A tyrosine near the start of a long helix stands out in this site, with an aliphatic stripe on one side and a glycine-asparagine turn on the other. It belongs to the target, Pleckstrin homology domain-containing family J member 1 from Arachnida.

Target sequence: MRFNEKELCLYSSGPAIKEGRIHHKNPNAGFREGFKERWFKLRGNLLFYYRVNEFGGVHHKEPVGCLVIELCRVQREDESGLGFAFSICFDSDLDKKHFLMCSNQRQCDEWVDVLSECSYQNQKNKLMDLKNQIMDITGTDPLTSYSYQTK

Starting minibinder: DLEELEKELEEMAKSVNALAKNANSEEMAILALKMAEVLEQMAEFVRIARLARSSGSSSGSSSSSSSVFRFREKFRELLEKVREIIEVIRSQ

Predicted structure:
């Protein structure tokens, strides 16, 4: 067992930002394969999912998989015919979407909000806003390589 | 590779924190501190992503090599922009 896998499993056992039951369709599943009920658990920028047995039990030390919520788009799928659904699309494969069906609109909205805040794009946006505020204070137009261009 | 990016983000956060302590205005100090927090959060994201990919026997590391490369390159672009901001703050 590699050190990182052991640490990842330990990380998955800690407190979650959000967790709950969601029906998930993997983009690599065949068209005939429907949605599978999974227990989803978000911690940090890792979205773990687990099997749900017939009695609703979850083995929290045995995730089925993990999605790294980076370089992705999280979108509501209001017109999909899937009810209260959202999708996750990764930059590495823009044609394939993970579809997630929630029990109600509130659950869907909460998942979309929390997942969107974990993304690289959110952090980039925060950083660029801070840059703009700094520019306003200094009166400087930070054209790339200002110090290089003054020579 | 992700380990190098994580270390670079951490070092940059430390540099920005030091600039905040020596800022010539309270407003600049506040903005610098907020920037350091974003950089620390980004370093944490990279650390967790690194751990996930190292232990991702269920997701296959070879099939995800191009996404790791794109992930790294997006952060590299952002780091270049942060270095520009640091130089602006330092020149004050």
């Amino acid at each position: 067992m590699r050190f990182n896998e052991k640490e990842l499993c330990l990380y998955s056992s800690g407190p979650a930002i959000k967790e709950g039951r969601i029906h998930h369709k993997n983009p690599n599943a065949g068209f005939r394969e429907g949605f599978k009920e999974r227990w989803f658990k978000l911690r940090g920028n890792l979205l773990f999912y687990y099997r749900v047995n017939e009695f609703g039990g979850v083995h929290h030390k045995e995730p089925v998989g993990c999605l790294v919520i980076e370089l992705c788009r999280v979108q509501r799928e209001d017109e999909s015919g899937l009810g209260f659904a959202f999708s996750i699309c990764f930059d590495s494969d823009l044609d394939k979407k993970h579809f997630l069906m929630c029990s109600n609109q509130r659950q869907c909205d909460e998942w979309v909000d929390v997942l969107s805040e974990c993304s690289y794009q959110n952090q980039k946006n925060k950083l660029m806003d801070l840059k703009n505020q700094i520019m306003d204070i200094t009166g400087t137009d930070p054209l790339t390589s200002y110090s290089y261009q003054t020579k | 590779d992700l380990e190098e990016l994580e270390k670079e983000l951490e070092e940059m956060a430390k540099s920005v924190n030091a600039l905040a302590k020596n800022a010539n205005s309270e407003e600049m100090a506040i903005l610098a501190l907020k920037m350091a927090e974003v950089l620390e959060q980004m370093a944490e994201f990279v650390r967790i992503a690194r751990l996930a990919r190292s232990s991702g026997s269920s997701s296959g590391s070879s099939s995800s090599s191009s996404s790791v490369f794109r992930f790294r390159e997006k952060f590299r672009e952002l780091l270049e922009k942060v270095r520009e901001i640091i130089e602006v703050i330092r020149s004050q």

All structures here were predicted, and the binding outcomes were computed from them rather than measured. Initially, the binder's third helix met that tyrosine, target Y120, and followed the stripe past L127 and I134. Its second helix ran alongside, reaching across the turn at target N45 to the target's N-terminal helix. Each mutant was made from, and compared with, the working design, meaning the best so far.

F45V/E84P left predicted binding about the same. In the second helix, valine still touched target N45 and E70 but gave up target Q123 and a backbone hydrogen bond to N45. In the third, proline exchanged target T144 for Y146. The contacts did not explain why the losses cost so little, and the starting design stayed.

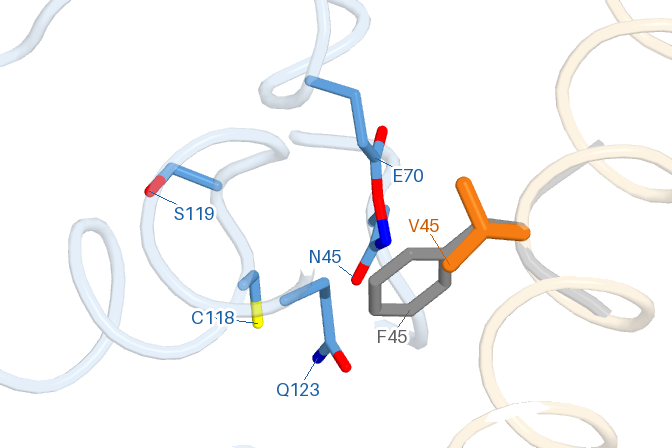
F45V with the old side chain in gray, the new in orange, and target N45, E70 and Q123 in blue. Each close-up shows one of several predicted models, with close polar atoms joined by dashes; the text counts only contacts that most of the models share.

I48G/I85L/S91A was predicted to bind much more tightly and became the working design. Binder I48, in the second helix, had rested against target Y11, N45 and L46, whereas glycine only grazed the latter two. The binder shifted, and its E44, R47 and L51 all reached target Y11, so removing bulk may have let the helix settle better. Binder L85 kept target K131 and I134, and position 91 stayed off the interface. No edit could be credited alone.

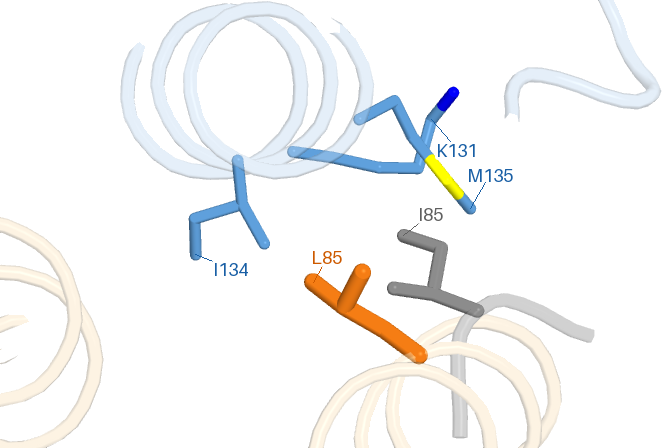
I85L beside target K131, I134 and M135.

F45V/S62T was predicted to diminish binding sharply. Binder F45 now lay against target G44, N45, C118 and Q123. Valine reached only target N45 and Y120, the backbone hydrogen bond disappeared, and the binder moved. Loop residue 62 also let go of target F90. The ring may have mattered more in this arrangement than in the original one.

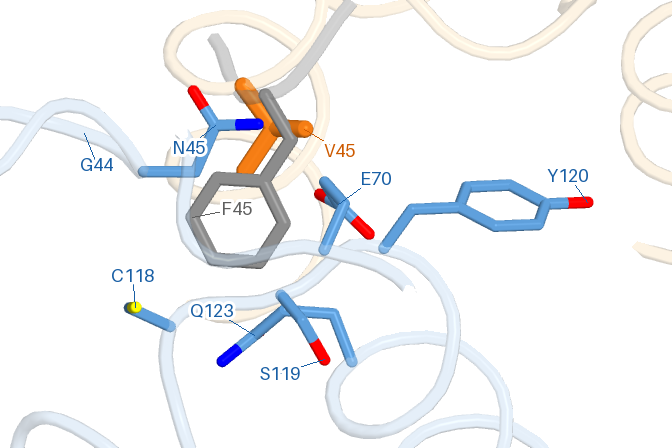
F45V among target G44, N45, C118, Y120 and Q123.

With M28L/F75Y, the binder was predicted to bind more tightly, and both edits were carried forward. Leucine, early in the second helix, retained target I134 and I137, while tyrosine in the third helix stayed on target Y120. Both kept chemistry suited to their partners, aliphatic and aromatic respectively, but the unchanged pairings did not reveal the source of the gain.

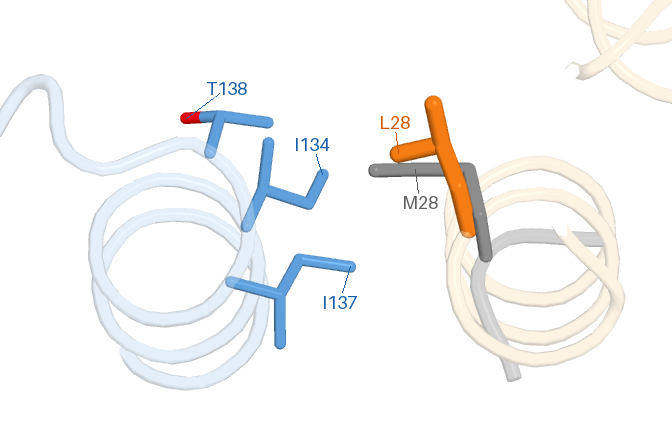
M28L next to target I134, I137 and T138.

E44L/L51I/S62P made no appreciable difference to predicted binding and was not kept. Leucine could not form binder E44's hydrogen bond to target Y11. Meanwhile, isoleucine added target L8 to E7 and Y11, and proline sat more fully on target F90, with neighboring binder S61 also gaining contacts. Gains and losses may have cancelled.

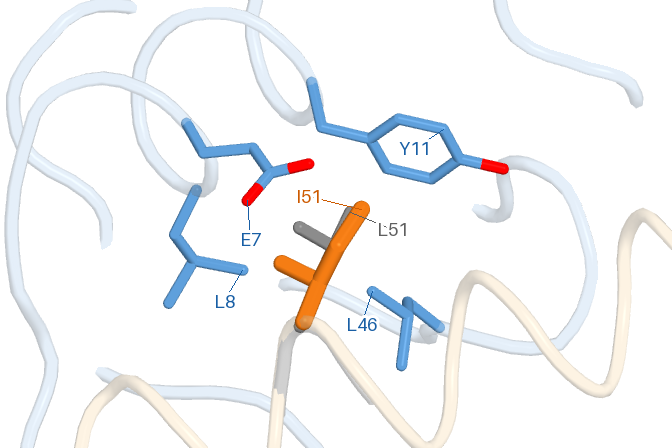
L51I with target E7, L8, Y11 and L46.

M35L/S61A/S62G was predicted to boost binding, and all three edits joined the working design. Binder M35, in the second helix, had only brushed the aliphatic stripe, whereas leucine settled on target L130. In the loop, residue 61 moved from target V68 to F90 as alanine, and residue 62 remained peripheral. Better nonpolar packing at either spot was a plausible cause.

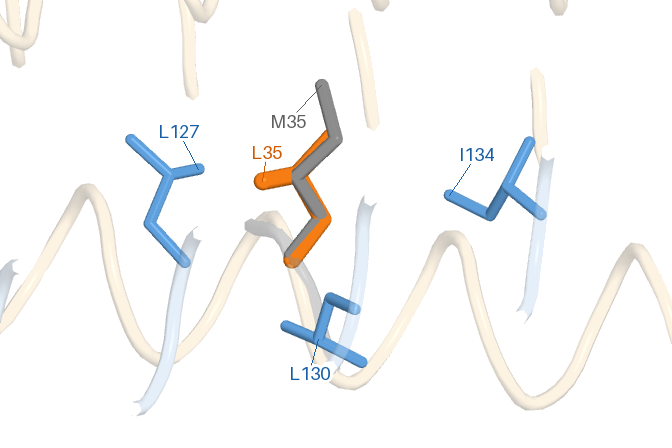
M35L facing target L127, L130 and I134.

The S57Y/Y75L/E77L mutant was predicted to bind far more weakly. The new loop tyrosine spread over target E5, L8, P63 and G65 but lost serine's hydrogen bond to E5. Leucine at 75 scarcely reached target Y120, and residue 77 lost its faint contact there. Losing the aromatic pairing, the hydrogen bond or both probably outweighed the added surface.

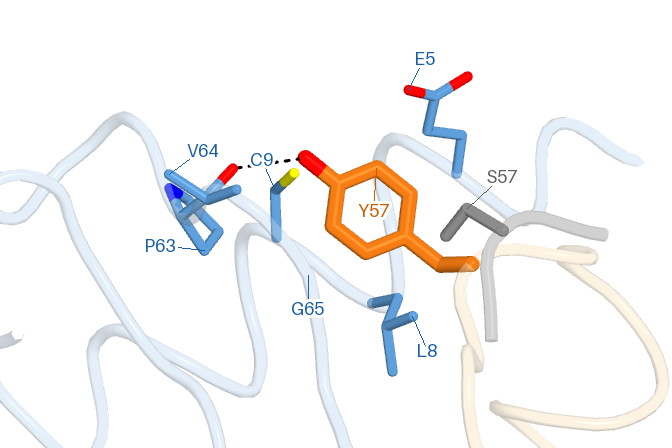
S57Y near target E5, L8, P63 and G65.

Much weaker binding was predicted for L31R/L85N/Q92N. Arginine in the second helix hydrogen-bonded to target Q133 but left I137. As the binder shifted, its residue 85 went from target K131 and I134 to Y120 and K124, its terminal residue released target T138, and its K74 and Y75 came off target Y120. Polar side chains seemed a poor match for the greasy end of the stripe.

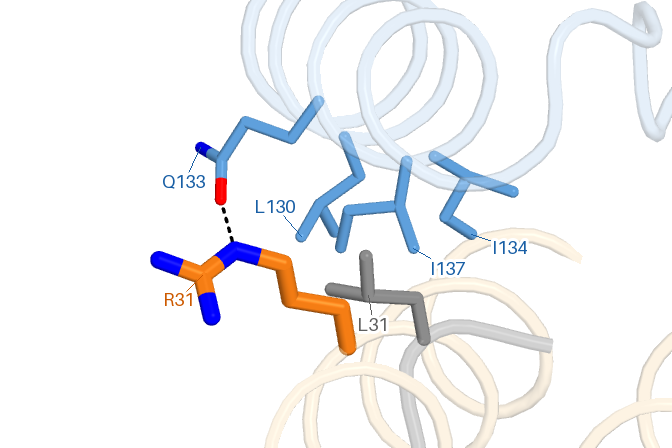
L31R alongside target L130, Q133, I134 and I137.

L28V/A61S/L85M was predicted to bind about as well as the working design, which stayed in place. The shorter valine lost target I137, and serine loosened the loop's contact with target F90. Methionine kept target K131 and I134 and extended to L130 and P142, perhaps compensating with its long, flexible nonpolar chain.

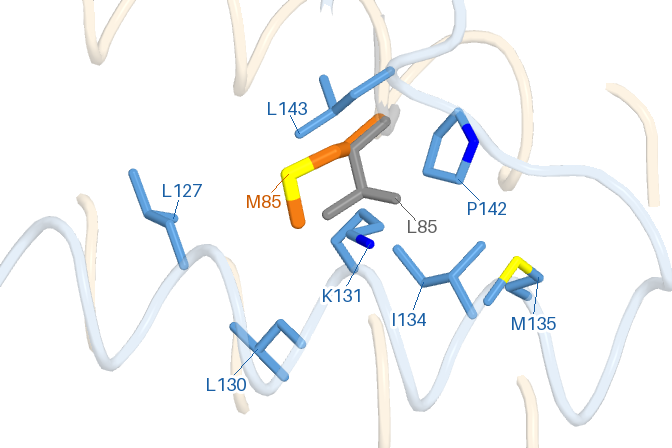
L85M amid target L130, K131, I134 and P142.

L31R/A49E/F71M was predicted to diminish binding. Arginine again gained a hydrogen bond to target Q133 and lost I137. Glutamate at 49, in the second helix, pressed on target V68, which alanine had only skimmed, and methionine preserved residue 71's contact with target E70. Bringing charges against nonpolar side chains was a likely cost.

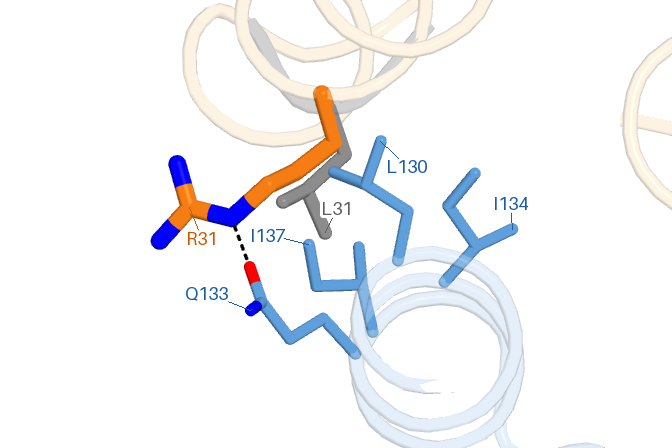
L31R and target L130, Q133, I134 and I137.

For A52E/L78Y/Q92K, the prediction was much weaker binding. Glutamate replaced a small second-helix residue near target L8, L46 and V68, putting a charge against the valine. Binder L78, in the third helix, had bridged target Y120, K124 and L127, but tyrosine dropped Y120. Either change could have outweighed the terminal lysine's new hydrogen bond to the backbone of target T138.

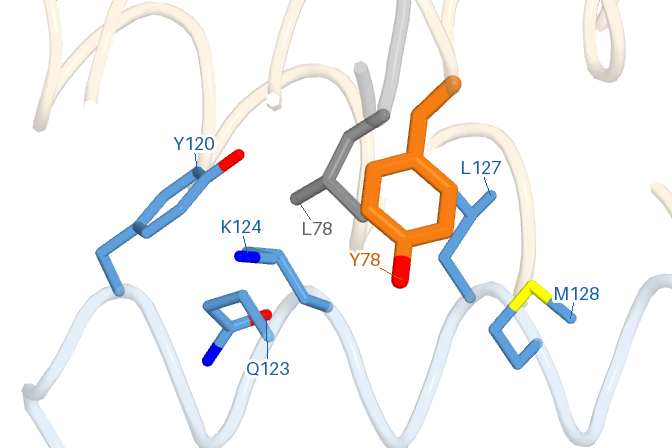
L78Y with target Y120, K124, L127 and M128.

The L28I/K74V mutant was predicted to bind more weakly. Residue 28 still met target I137. In the third helix, binder K74 had stretched across target L71 and Y120, while valine reached only Y120. Lysine's length may have been useful packing surface, and new backbone hydrogen bonds from the binder's loop to target C66 and V68 did not rescue the mutant.

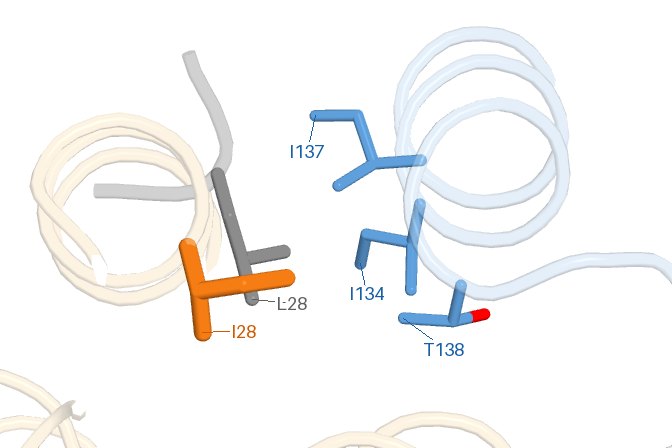
L28I near target I134, I137 and T138.

A61F/L78Y was predicted to diminish binding greatly. Phenylalanine left alanine's spot on target F90 for V68, E70 and L71, and tyrosine at 78 once more lost target Y120. The repeat suggested that a bulky ring fitted poorly there, although L78Y was never tested alone.

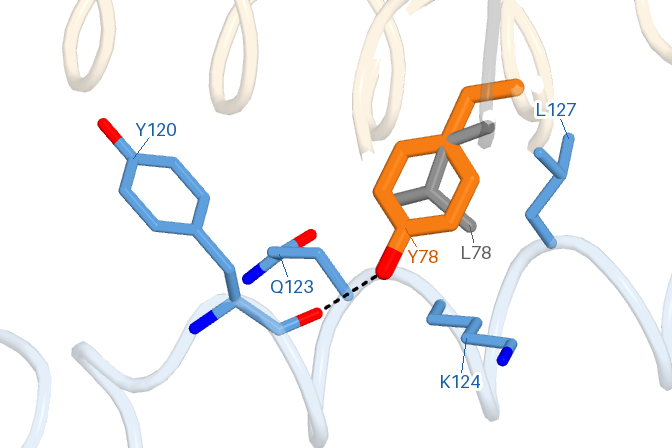
L78Y beside target Y120, Q123, K124 and L127.

Predicted binding weakened with F45Q/L51I/Y75F. Glutamine kept the backbone hydrogen bond to target N45 and added a bond to the backbone of C118, but lacked the ring's packing against target G44 and C118. Isoleucine again picked up target L8, and phenylalanine stayed on target Y120. Since L51I had appeared in a neutral mutant, the lost ring at 45 or hydroxyl at 75 seemed likelier causes.

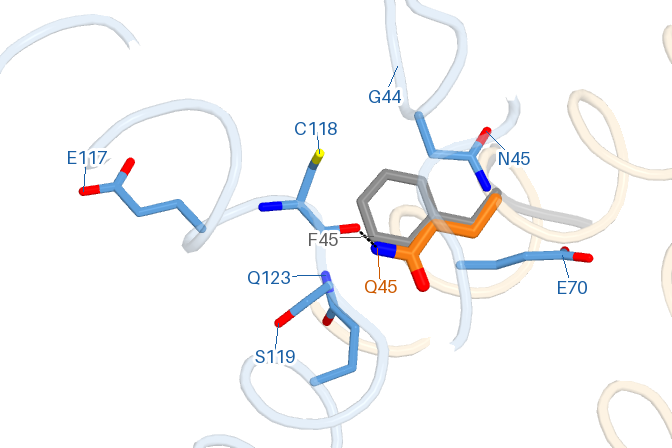
F45Q among target G44, N45, C118 and Q123.

V38H/F45Y/Y75R was predicted to bind much more weakly. Histidine in the second helix stayed on target K126 and hydrogen-bonded to Q123. Tyrosine retained the phenylalanine's partners and added others, including a bond to the backbone of target C118. Arginine, however, found no stable partner, and the binder shifted, taking its residues 74, 75 and 78 off target Y120. Extra hydrogen bonds apparently could not replace that cluster.

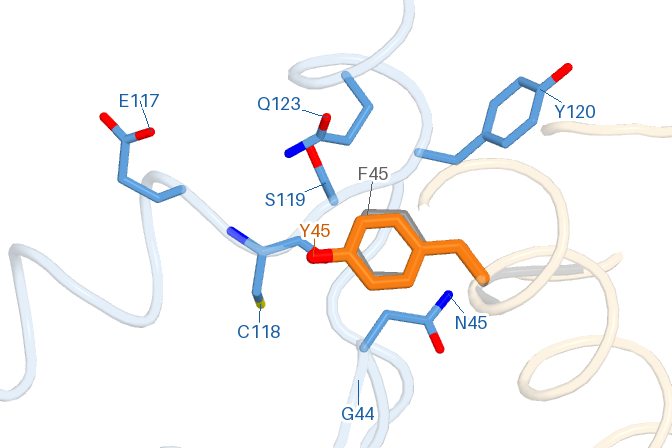
F45Y with target G44, N45, C118, Y120 and Q123.

V38A/L78M/E84K was predicted to diminish binding. Alanine lost valine's contact with target K126, whereas methionine kept all of leucine's partners and added target Q123. Residue 84 remained off the interface, but binder K81 now approached target K124. Lost packing or repulsion between those lysines could have contributed.

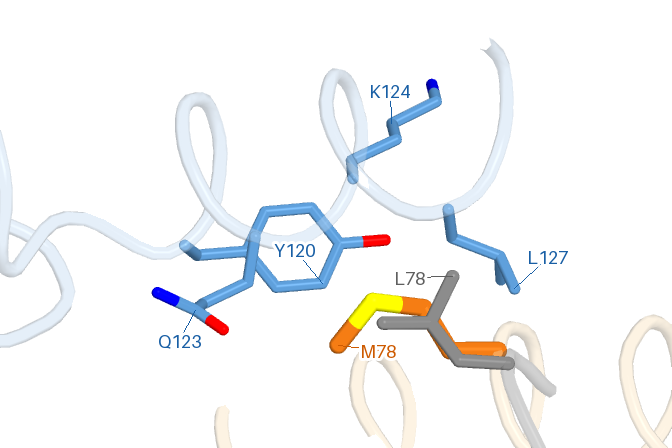
L78M next to target Y120, Q123, K124 and L127.

With R50Y/S55I/F71N, the design was predicted to bind more weakly. Tyrosine removed the second helix's salt bridge to target E7 and made no lasting contact of its own. Asparagine in the third helix left target E70 and hardly reached L71. Isoleucine found nonpolar partners in target L8 and C66, where serine had made only glancing contacts, but that apparently fell short of covering the losses.

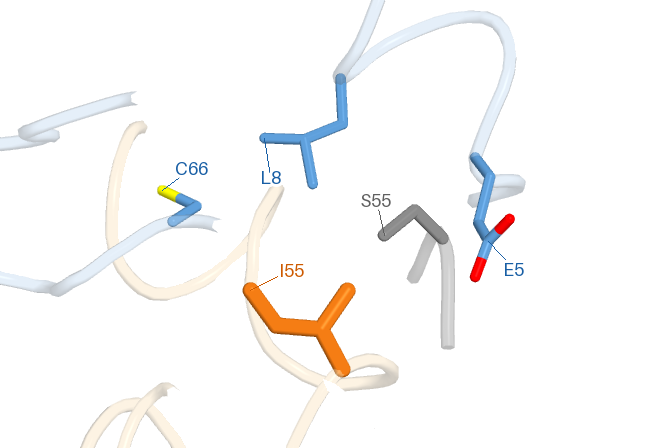
S55I near target E5, L8 and C66, with the old binder laid onto the new pose.

The best design overall was therefore the one reached with M35L/S61A/S62G, which also carried I48G/I85L/S91A and M28L/F75Y. It was predicted to bind much more tightly than the start, and its interface was modelled with confidence.

Final sequence: DLEELEKELEEMAKSVNALAKNANSEELAILALKLAEVLEQMAEFVRGARLARSSGSSSGAGSSSSSVFRFREKYRELLEKVRELIEVIRAQ

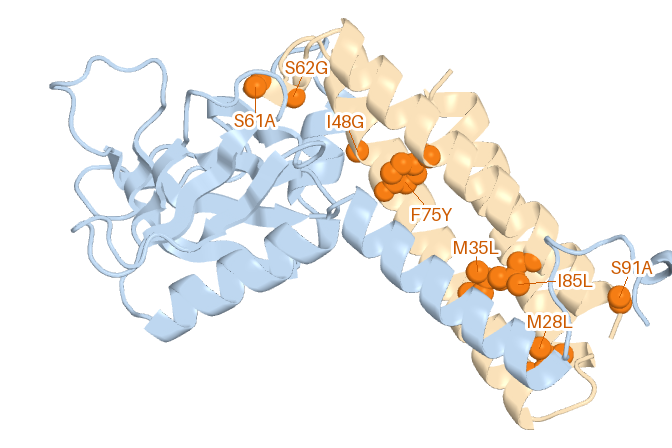
The whole final complex, with the target pale blue, the binder pale orange and side chains that differ from the start as orange spheres.

Because the edits came in groups, individual preferences remained inferences. At the center of the site, the predictions favored surrounding target Y120 with a long side chain at binder 74, an aromatic at 75 (preferably tyrosine) and leucine at 78. Once the binder had shifted, they also favored its F45 against target G44, N45 and C118, with glycine nearby at binder 48. Along the target's stripe from L127 to I137, they favored aliphatic side chains, with leucines at binder 28, 31, 35 and 85 and some latitude at 28 and 85. At the polar edge, the best design paired binder R50 with target E7 and binder S57 with target E5, and it kept residue 61 small beside target F90. The predictions argued against charges at binder 31, 49 or 52, a polar residue at 85, a ring at 78, and giving up the packing around target Y120 in exchange for hydrogen bonds.